Interviewer: The target is a CHAD domain-containing protein from Syntrophaceae: MVTIKFTEEEAAESRELLKAVIKPLERSIAATDLGHREFRAFLKKRRALVDELLKHLETMLSFELTEDDAQEGVAMLKDAIPVLDRSIAATDLAHRDYREFLKKRRALVDELIKRLEQ

The starting design is a minibinder of 84 residues: MTEEEFVKELYRILSSSKSFRDILRFVAAISLLLDGAEEFGGFTEEDILRRAKRIFRSFGGASRRQVEEVERLLEELVRDFMSQ

Modelled complex:
């Protein structure tokens, strides 16, 4: 079991980070057919994990994860790194608030990985 | 073109050249961009499209024909997004 703890601000930001992956997962499930069974299972496992984490974060600032869920959470967070890095690199100075929003989320991803891997 | 239709076309076009994990990452990046454009405002259609193309090209691995196809789909997606 892995215990993870959040401040109220971190929990709010983590909920928004988790919500942001729902559409990509759902649309990718809908876009892939039964011939890609392993990939679809991977997507559905992540989709279910997102629901579980959001349910916990609705009412708790501290909760436990199985080792398997913590490992999958880390993998999901690591996949977010290139998404955020490439989005930051593509955003020019004219959209400073959006760029800073991306950087804040990028920093949260690093912190959450660190906590889950301990 | 809806986001759902766009994603379906992405997997169709890119599956021969890219891992499905990379396609998922691009889908996530576009969703993040469109959500950000709504939330923060101040984005023109040209701003969104320019960023989407930069993000797509940064992933690499697509043939010239695939890049042309995906960028045409991005144009349709962003145009329809802005007209809502």
């Amino acid at each position: 079991m892995v215990t993870i703890k959040f401040t109220e601000e971190e929990a709010a930001e983590s909920r928004e980070l988790l919500k942001a992956v729902i559409k990509p997962l759902e649309r990718s499930i809908a876009a892939t057919d039964l011939g890609h069974r392993e990939f679809r299972a991977f997507l559905k496992k992540r989709r279910a994990l997102v629901d579980e984490l959001l349910k916990h974060l609705e009412t708790m600032l501290s909760f436990e994860l199985t080792e398997d869920d913590a490992q999958e959470g880390v993998a999901m967070l690591k996949d977010a790194i290139p998404v955020l890095d490439r989005s930051i690199a593509a955003t020019d100075l004219a959209h400073r608030d959006y760029r800073e929003f991306l950087k804040k989320r990028r920093a949260l991803v690093d912190e959450l990985i660190k906590r889950l891997e301990q | 073109m809806t986001e759902e239709e766009f994603v379906k076309e992405l997997y169709r076009i890119l599956s021969s050249s890219k891992s499905f994990r990379d396609i998922l990452r691009f889908v996530a990046a576009i969703s993040l961009l469109l959500d950000g454009a709504e939330e923060f405002g101040g984005f023109t259609e040209e701003d969104i499209l320019r960023r989407a193309k930069r993000i797509f090209r940064s992933f690499g691995g697509a043939s010239r024909r695939q890049v042309e196809e995906v960028e045409r789909l991005l144009e349709e997606l962003v145009r329809d997004f802005m007209s809502q």

Where do they meet?

Designer: The binder's first helix lies by target R27 and S28. Its second crosses target P24 and V83, between aromatic patches around target F39 and Y98, and its third follows target R86 to H95. All structures and outcomes here are computed predictions, unconfirmed by experiment.

Interviewer: With the starting design as the reference, what does R21E+F40R do?

Designer: It ranks far lower. In the second helix, binder R21 originally pairs with target D79, while binder F40 rests against target D97, Y98 and F101. Reversing one charge and putting another in an aromatic patch could both hurt, but the variant's placement is too uncertain to tell.

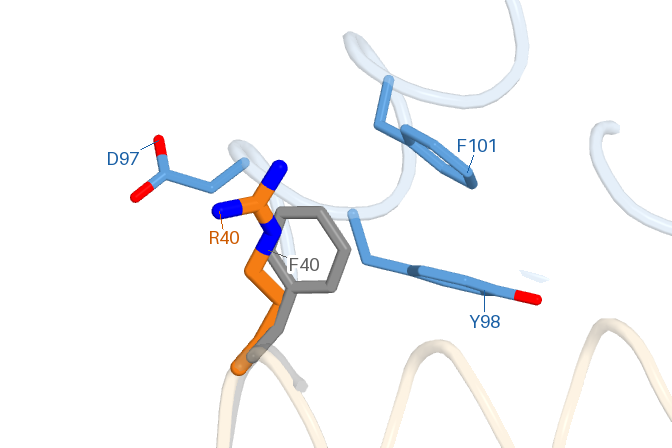
F40R, overlaid on the reference pose near target D97, Y98 and F101, with the old side chain gray, the new one orange and target residues blue. These views use one predicted model apiece and draw its polar contacts as dashes; the text counts only contacts that most of the models share.

Interviewer: What about R21V+F43S?

Designer: Predicted binding is greatly reduced. Valine gives up the contacts with target F42 and D79 and only grazes F39. In the binder's loop, serine scarcely reaches target H95, where phenylalanine covers both H95 and Y98. Both smaller side chains probably leave surface uncovered.

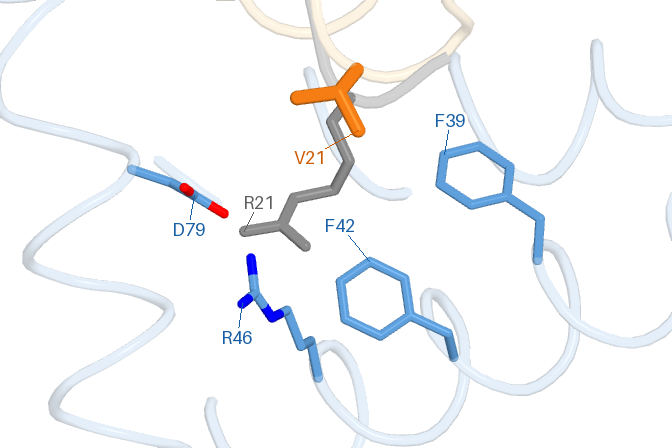
R21V beside target F39, F42, R46 and D79.

Interviewer: And S31D+R51M?

Designer: This design is predicted to bind better and becomes the reference. Aspartate in the second helix adds salt bridges to the positively charged target K23 and R27. Methionine in the third lies along target T91, D92 and H95, and binder R54 takes over the lost salt bridge to target D92. Either change could account for the gain.

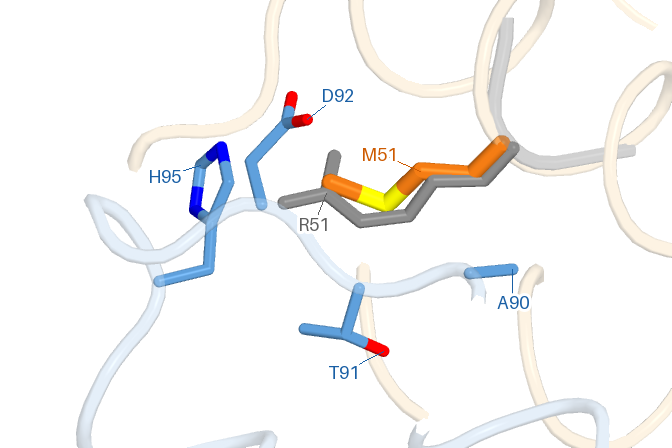
R51M with target A90, T91, D92 and H95.

Interviewer: How does Y11F+D31S fare?

Designer: Predicted binding is essentially unchanged, so the reference stays. Phenylalanine keeps the first helix's ring against target S28, A31, T32 and F39, without the hydrogen bond to S28. Serine surrenders the new salt bridges. These polar links therefore look dispensable, hinting that R51M matters more, unless the present changes offset each other.

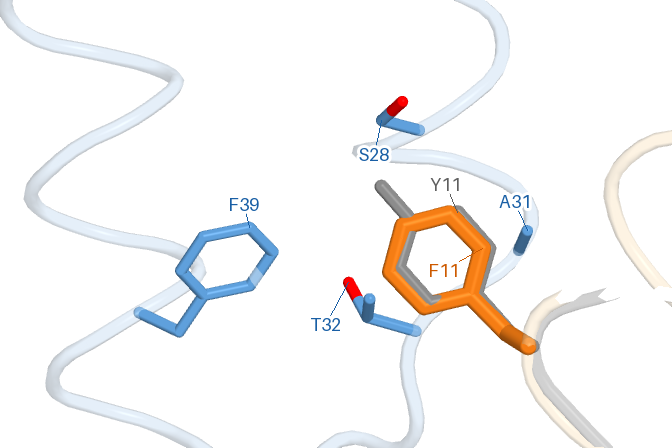
Y11F among target S28, A31, T32 and F39.

Interviewer: What happens with V7Q+Y11W+I55Y?

Designer: It is far inferior by the score. Glutamine adds a hydrogen bond to target S28, but tryptophan misses target T32 and F39. In the third helix, tyrosine leaves target A90 and lies against V83, R86 and S87. The larger rings may fit poorly, though neither is tested alone.

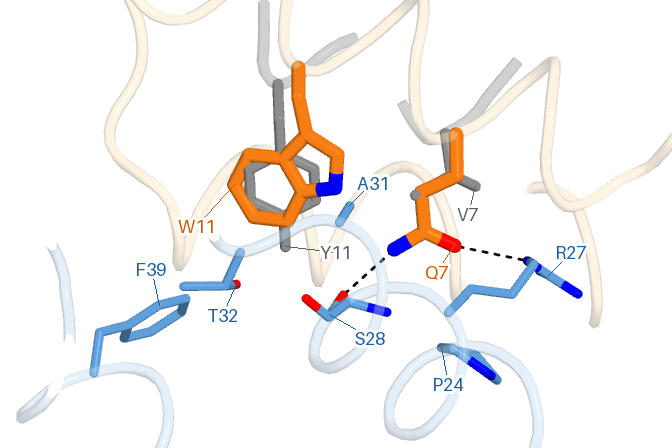
Y11W and V7Q near target R27, S28, A31, T32 and F39.

Interviewer: And L32I+F59E?

Designer: The pair is predicted to be very damaging. Binder L32, in the second helix, touches target F101 and L102. Isoleucine, which branches closer to the backbone, loses both. Glutamate forms a salt bridge with target R86, but that seemingly cannot make up for the lost hydrophobic contact.

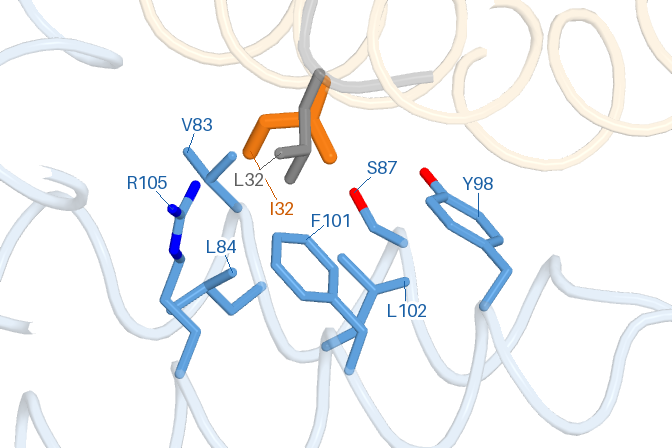
L32I facing target Y98, F101 and L102.

Interviewer: What of A29V+L32I+F40W?

Designer: It ranks much lower. Valine meets target V83, and tryptophan retains the phenylalanine's partners, but isoleucine only skims target V83, Y98 and L102. Binder D31 also parts from target K23. Suspicion falls on L32I again, although crowding by the two larger residues is possible.

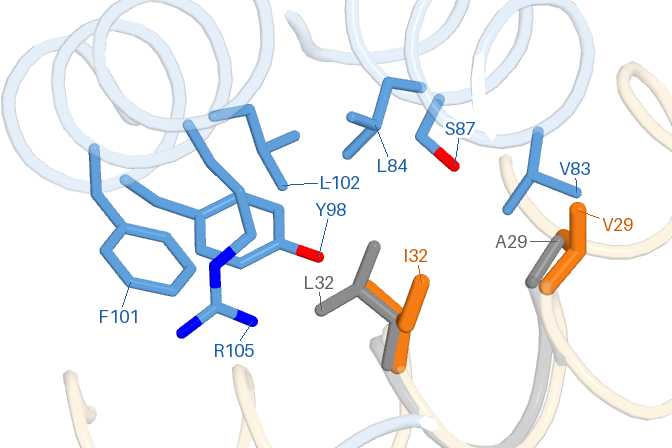
L32I and A29V near target V83, S87, Y98, F101 and L102.

Interviewer: How does R21V+A29L compare?

Designer: It is predicted to bind much worse. Valine trades target F42 for F39. Leucine presses against target V83, R86 and S87, a surface that alanine hardly reaches. Contacts from the first helix to target R27 and S28 are disturbed too, suggesting that the binder shifts as a whole.

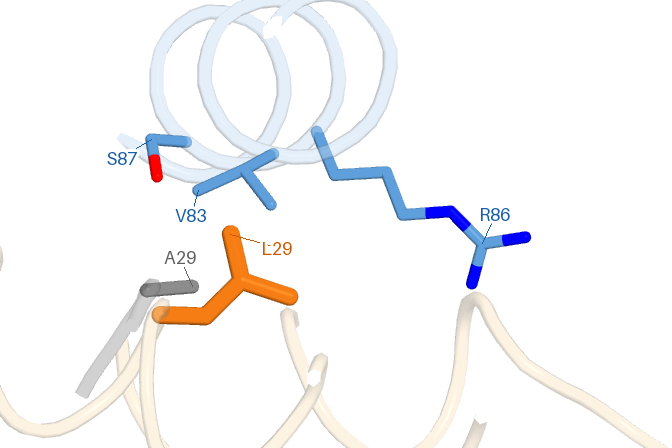
A29L beside target V83, R86 and S87.

Interviewer: And A29G+F43W+R50K?

Designer: Predicted binding is sharply reduced. All three positions keep their partners, so local contacts do not explain it. Elsewhere, binder D31 loses target K23 and binder L32 loses target F101. Glycine may loosen the helix, or the bulkier loop residue may displace it.

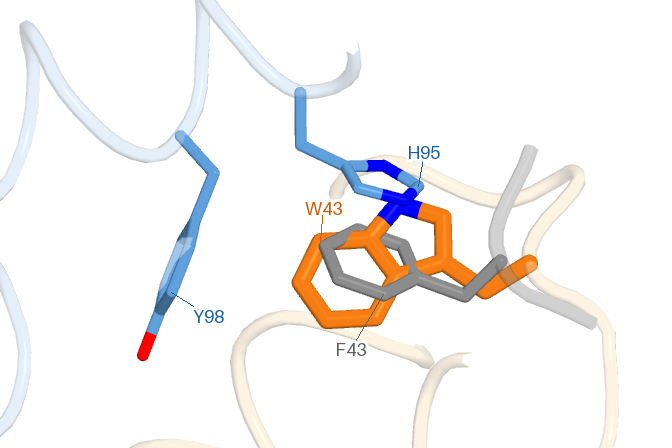
F43W with target H95 and Y98.

Interviewer: What does F40K+D47Y do?

Designer: This design ranks far lower. Tyrosine, in the third helix, hydrogen bonds to target H95 and the backbone of D92. Lysine, however, merely brushes target Y98, where phenylalanine spans D97, Y98 and F101. Several salt bridges also disappear. Leaving that aromatic patch uncovered is a plausible cause.

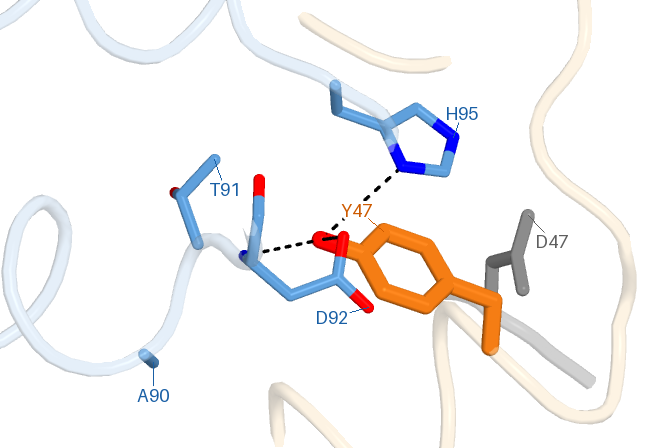
D47Y near target A90, T91, D92 and H95.

Interviewer: What about E4I+A28G?

Designer: Together they are predicted to be strongly damaging. Isoleucine removes the first helix's salt bridge from position 4 to target R27. Glycine lacks the methyl group that sits against target P24 and V83, and it favors helices less than alanine does. Either loss could matter.

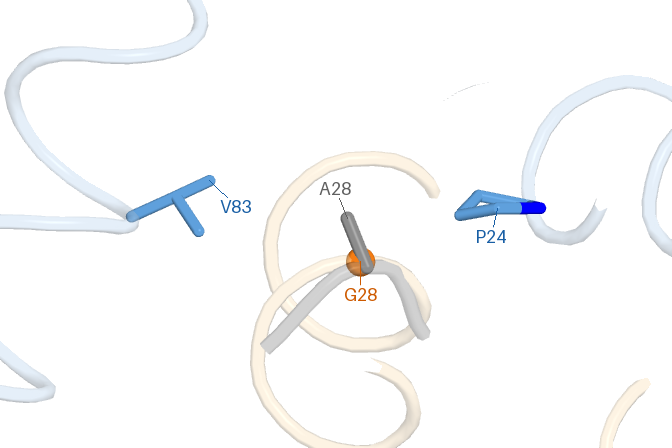
A28G beside target P24 and V83.

Interviewer: And F20L+A28S?

Designer: Predicted binding is improved, and both changes join the reference. In the second helix, leucine keeps target H36 and F39 while letting go of T32. Serine, like alanine, touches target P24 and V83. No new contact explains the gain, so a subtler difference in fit may be responsible.

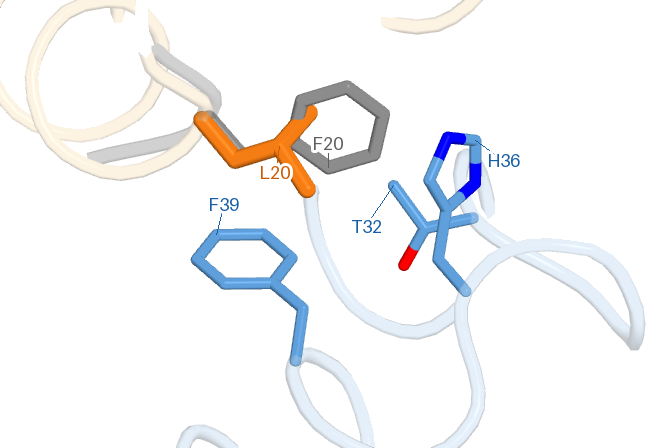
F20L with target T32, H36 and F39.

Interviewer: How does D47E+R54K fare?

Designer: It is inferior by the score. Glutamate adds packing against target H95 but remains near the like charge of D92. Lysine loses arginine's salt bridge to target D92, and its hydrogen bond moves from the backbone of target A90 to A89. Binder M51 also leaves target H95. Keeping the same charges evidently does not preserve the geometry.

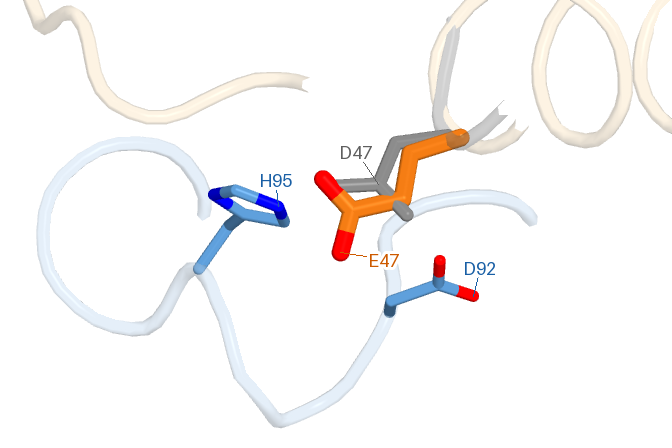
D47E beside target D92 and H95.

Interviewer: What happens with L24H+F26L+D47E?

Designer: It ranks higher and becomes the reference. Histidine, in the second helix, keeps leucine's contacts with target P24, L25 and L43 and adds a hydrogen bond to target S28. Binder position 26 has no consistent contact either way, and glutamate again lies against target H95. Histidine's mix of packing and polarity is an appealing explanation, but no design isolates it.

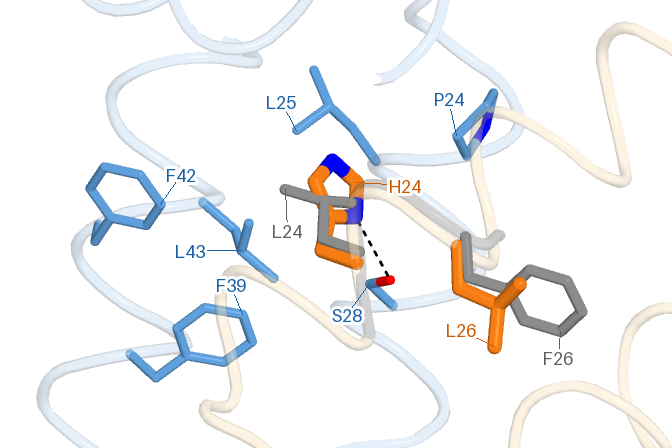
L24H and F26L, shown with target P24, L25, S28 and L43.

Interviewer: And R25L+S28D?

Designer: These are predicted to be tolerated, with no real gain, so the reference stands. Leucine forfeits the salt bridge to target D79 but touches D79 and V83. Aspartate still fits against target P24 and V83. That salt bridge seems to contribute little.

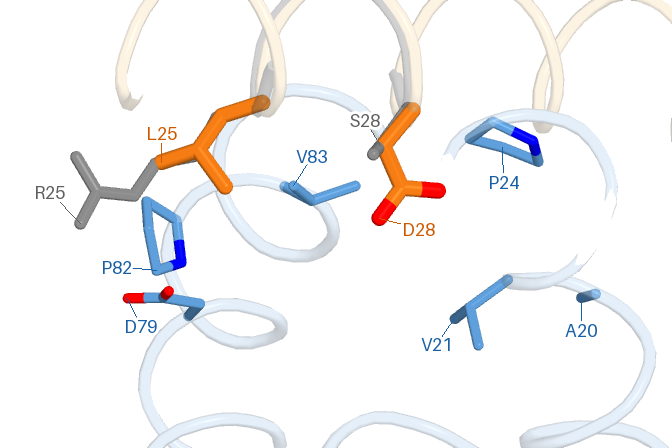
R25L and S28D near target P24, D79 and V83.

Interviewer: What of E3N+Y11F+R25E?

Designer: It ranks about level and is not carried forward. Asparagine stays against target R27 without a salt bridge, and phenylalanine again preserves the ring contacts. Glutamate leaves target D79 and pairs with R86 instead. Having both charges within reach may explain why binder position 25 is so accommodating.

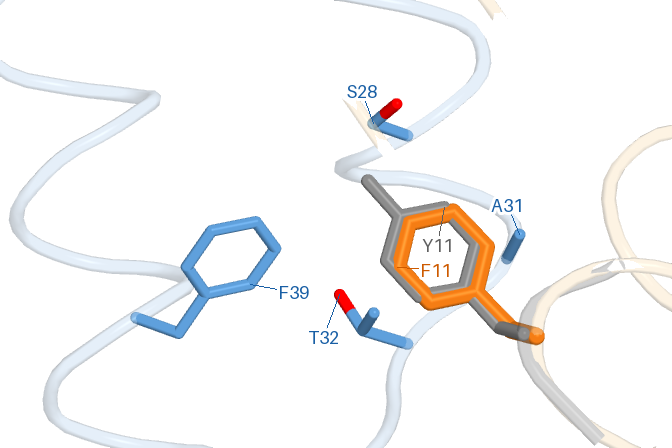
Y11F against target S28, A31, T32 and F39.

Interviewer: How does L20E+H24Q+R25Q compare?

Designer: Predicted binding is roughly unchanged, and the reference stays. Glutamate keeps target H36 and F39 and adds a hydrogen bond to H36. Binder Q24 exchanges histidine's contacts for target F39, while binder Q25 hydrogen bonds to the backbone of target D79. Gains and losses may cancel.

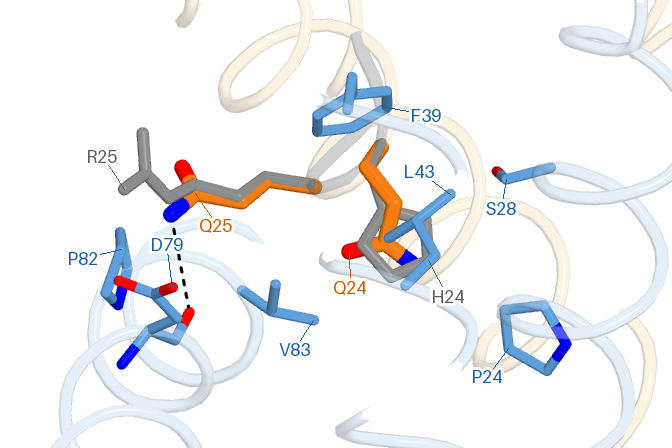
H24Q and R25Q near target P24, S28, F39, D79 and V83.

Interviewer: Which design is best overall?

Designer: The one carrying F20L+L24H+F26L+A28S+S31D+D47E+R51M. It ranks far higher than the start, and its interface is predicted with confidence: MTEEEFVKELYRILSSSKSLRDIHRLVSAIDLLLDGAEEFGGFTEEEILRMAKRIFRSFGGASRRQVEEVERLLEELVRDFMSQ

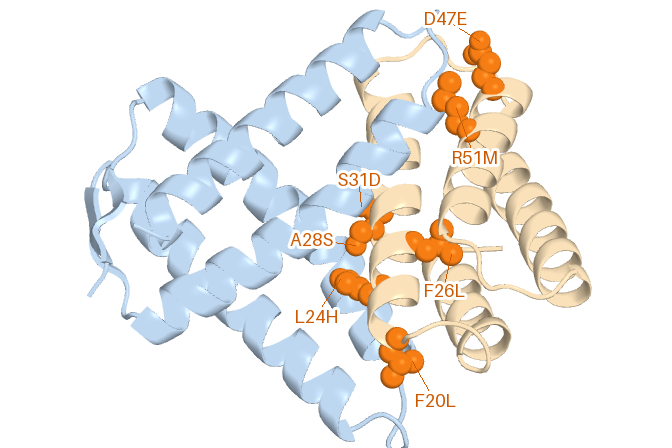
The final complex, with the target pale blue, the binder pale orange and side chains that differ from the start as orange spheres.

Interviewer: What does this target want from a binder?

Designer: Because the changes come in groups, the lessons for single positions are inferences. The predictions favor hydrophobic cover around target Y98, supplied by binder L32, F40 and F43, and tyrosine or phenylalanine at binder position 11 beside target T32 and F39.

Along the binder's second helix, they favor leucine at 20, histidine at 24, a small residue such as serine at 28, alanine at 29 and aspartate at 31. Positions 20, 24, 25, 28 and 31 accept some alternatives. At the target's D92 and H95 loop, the preferred binder combination is E47, M51 and R54.

They disfavor designs with a positive charge at binder position 40, isoleucine at 32, serine at 43, tryptophan at 11 or 43, glycine at 28 or 29, or extra bulk at 29. Several individual salt bridges and hydrogen bonds appear expendable, so the predictions favor preserving close packing before adding polar links.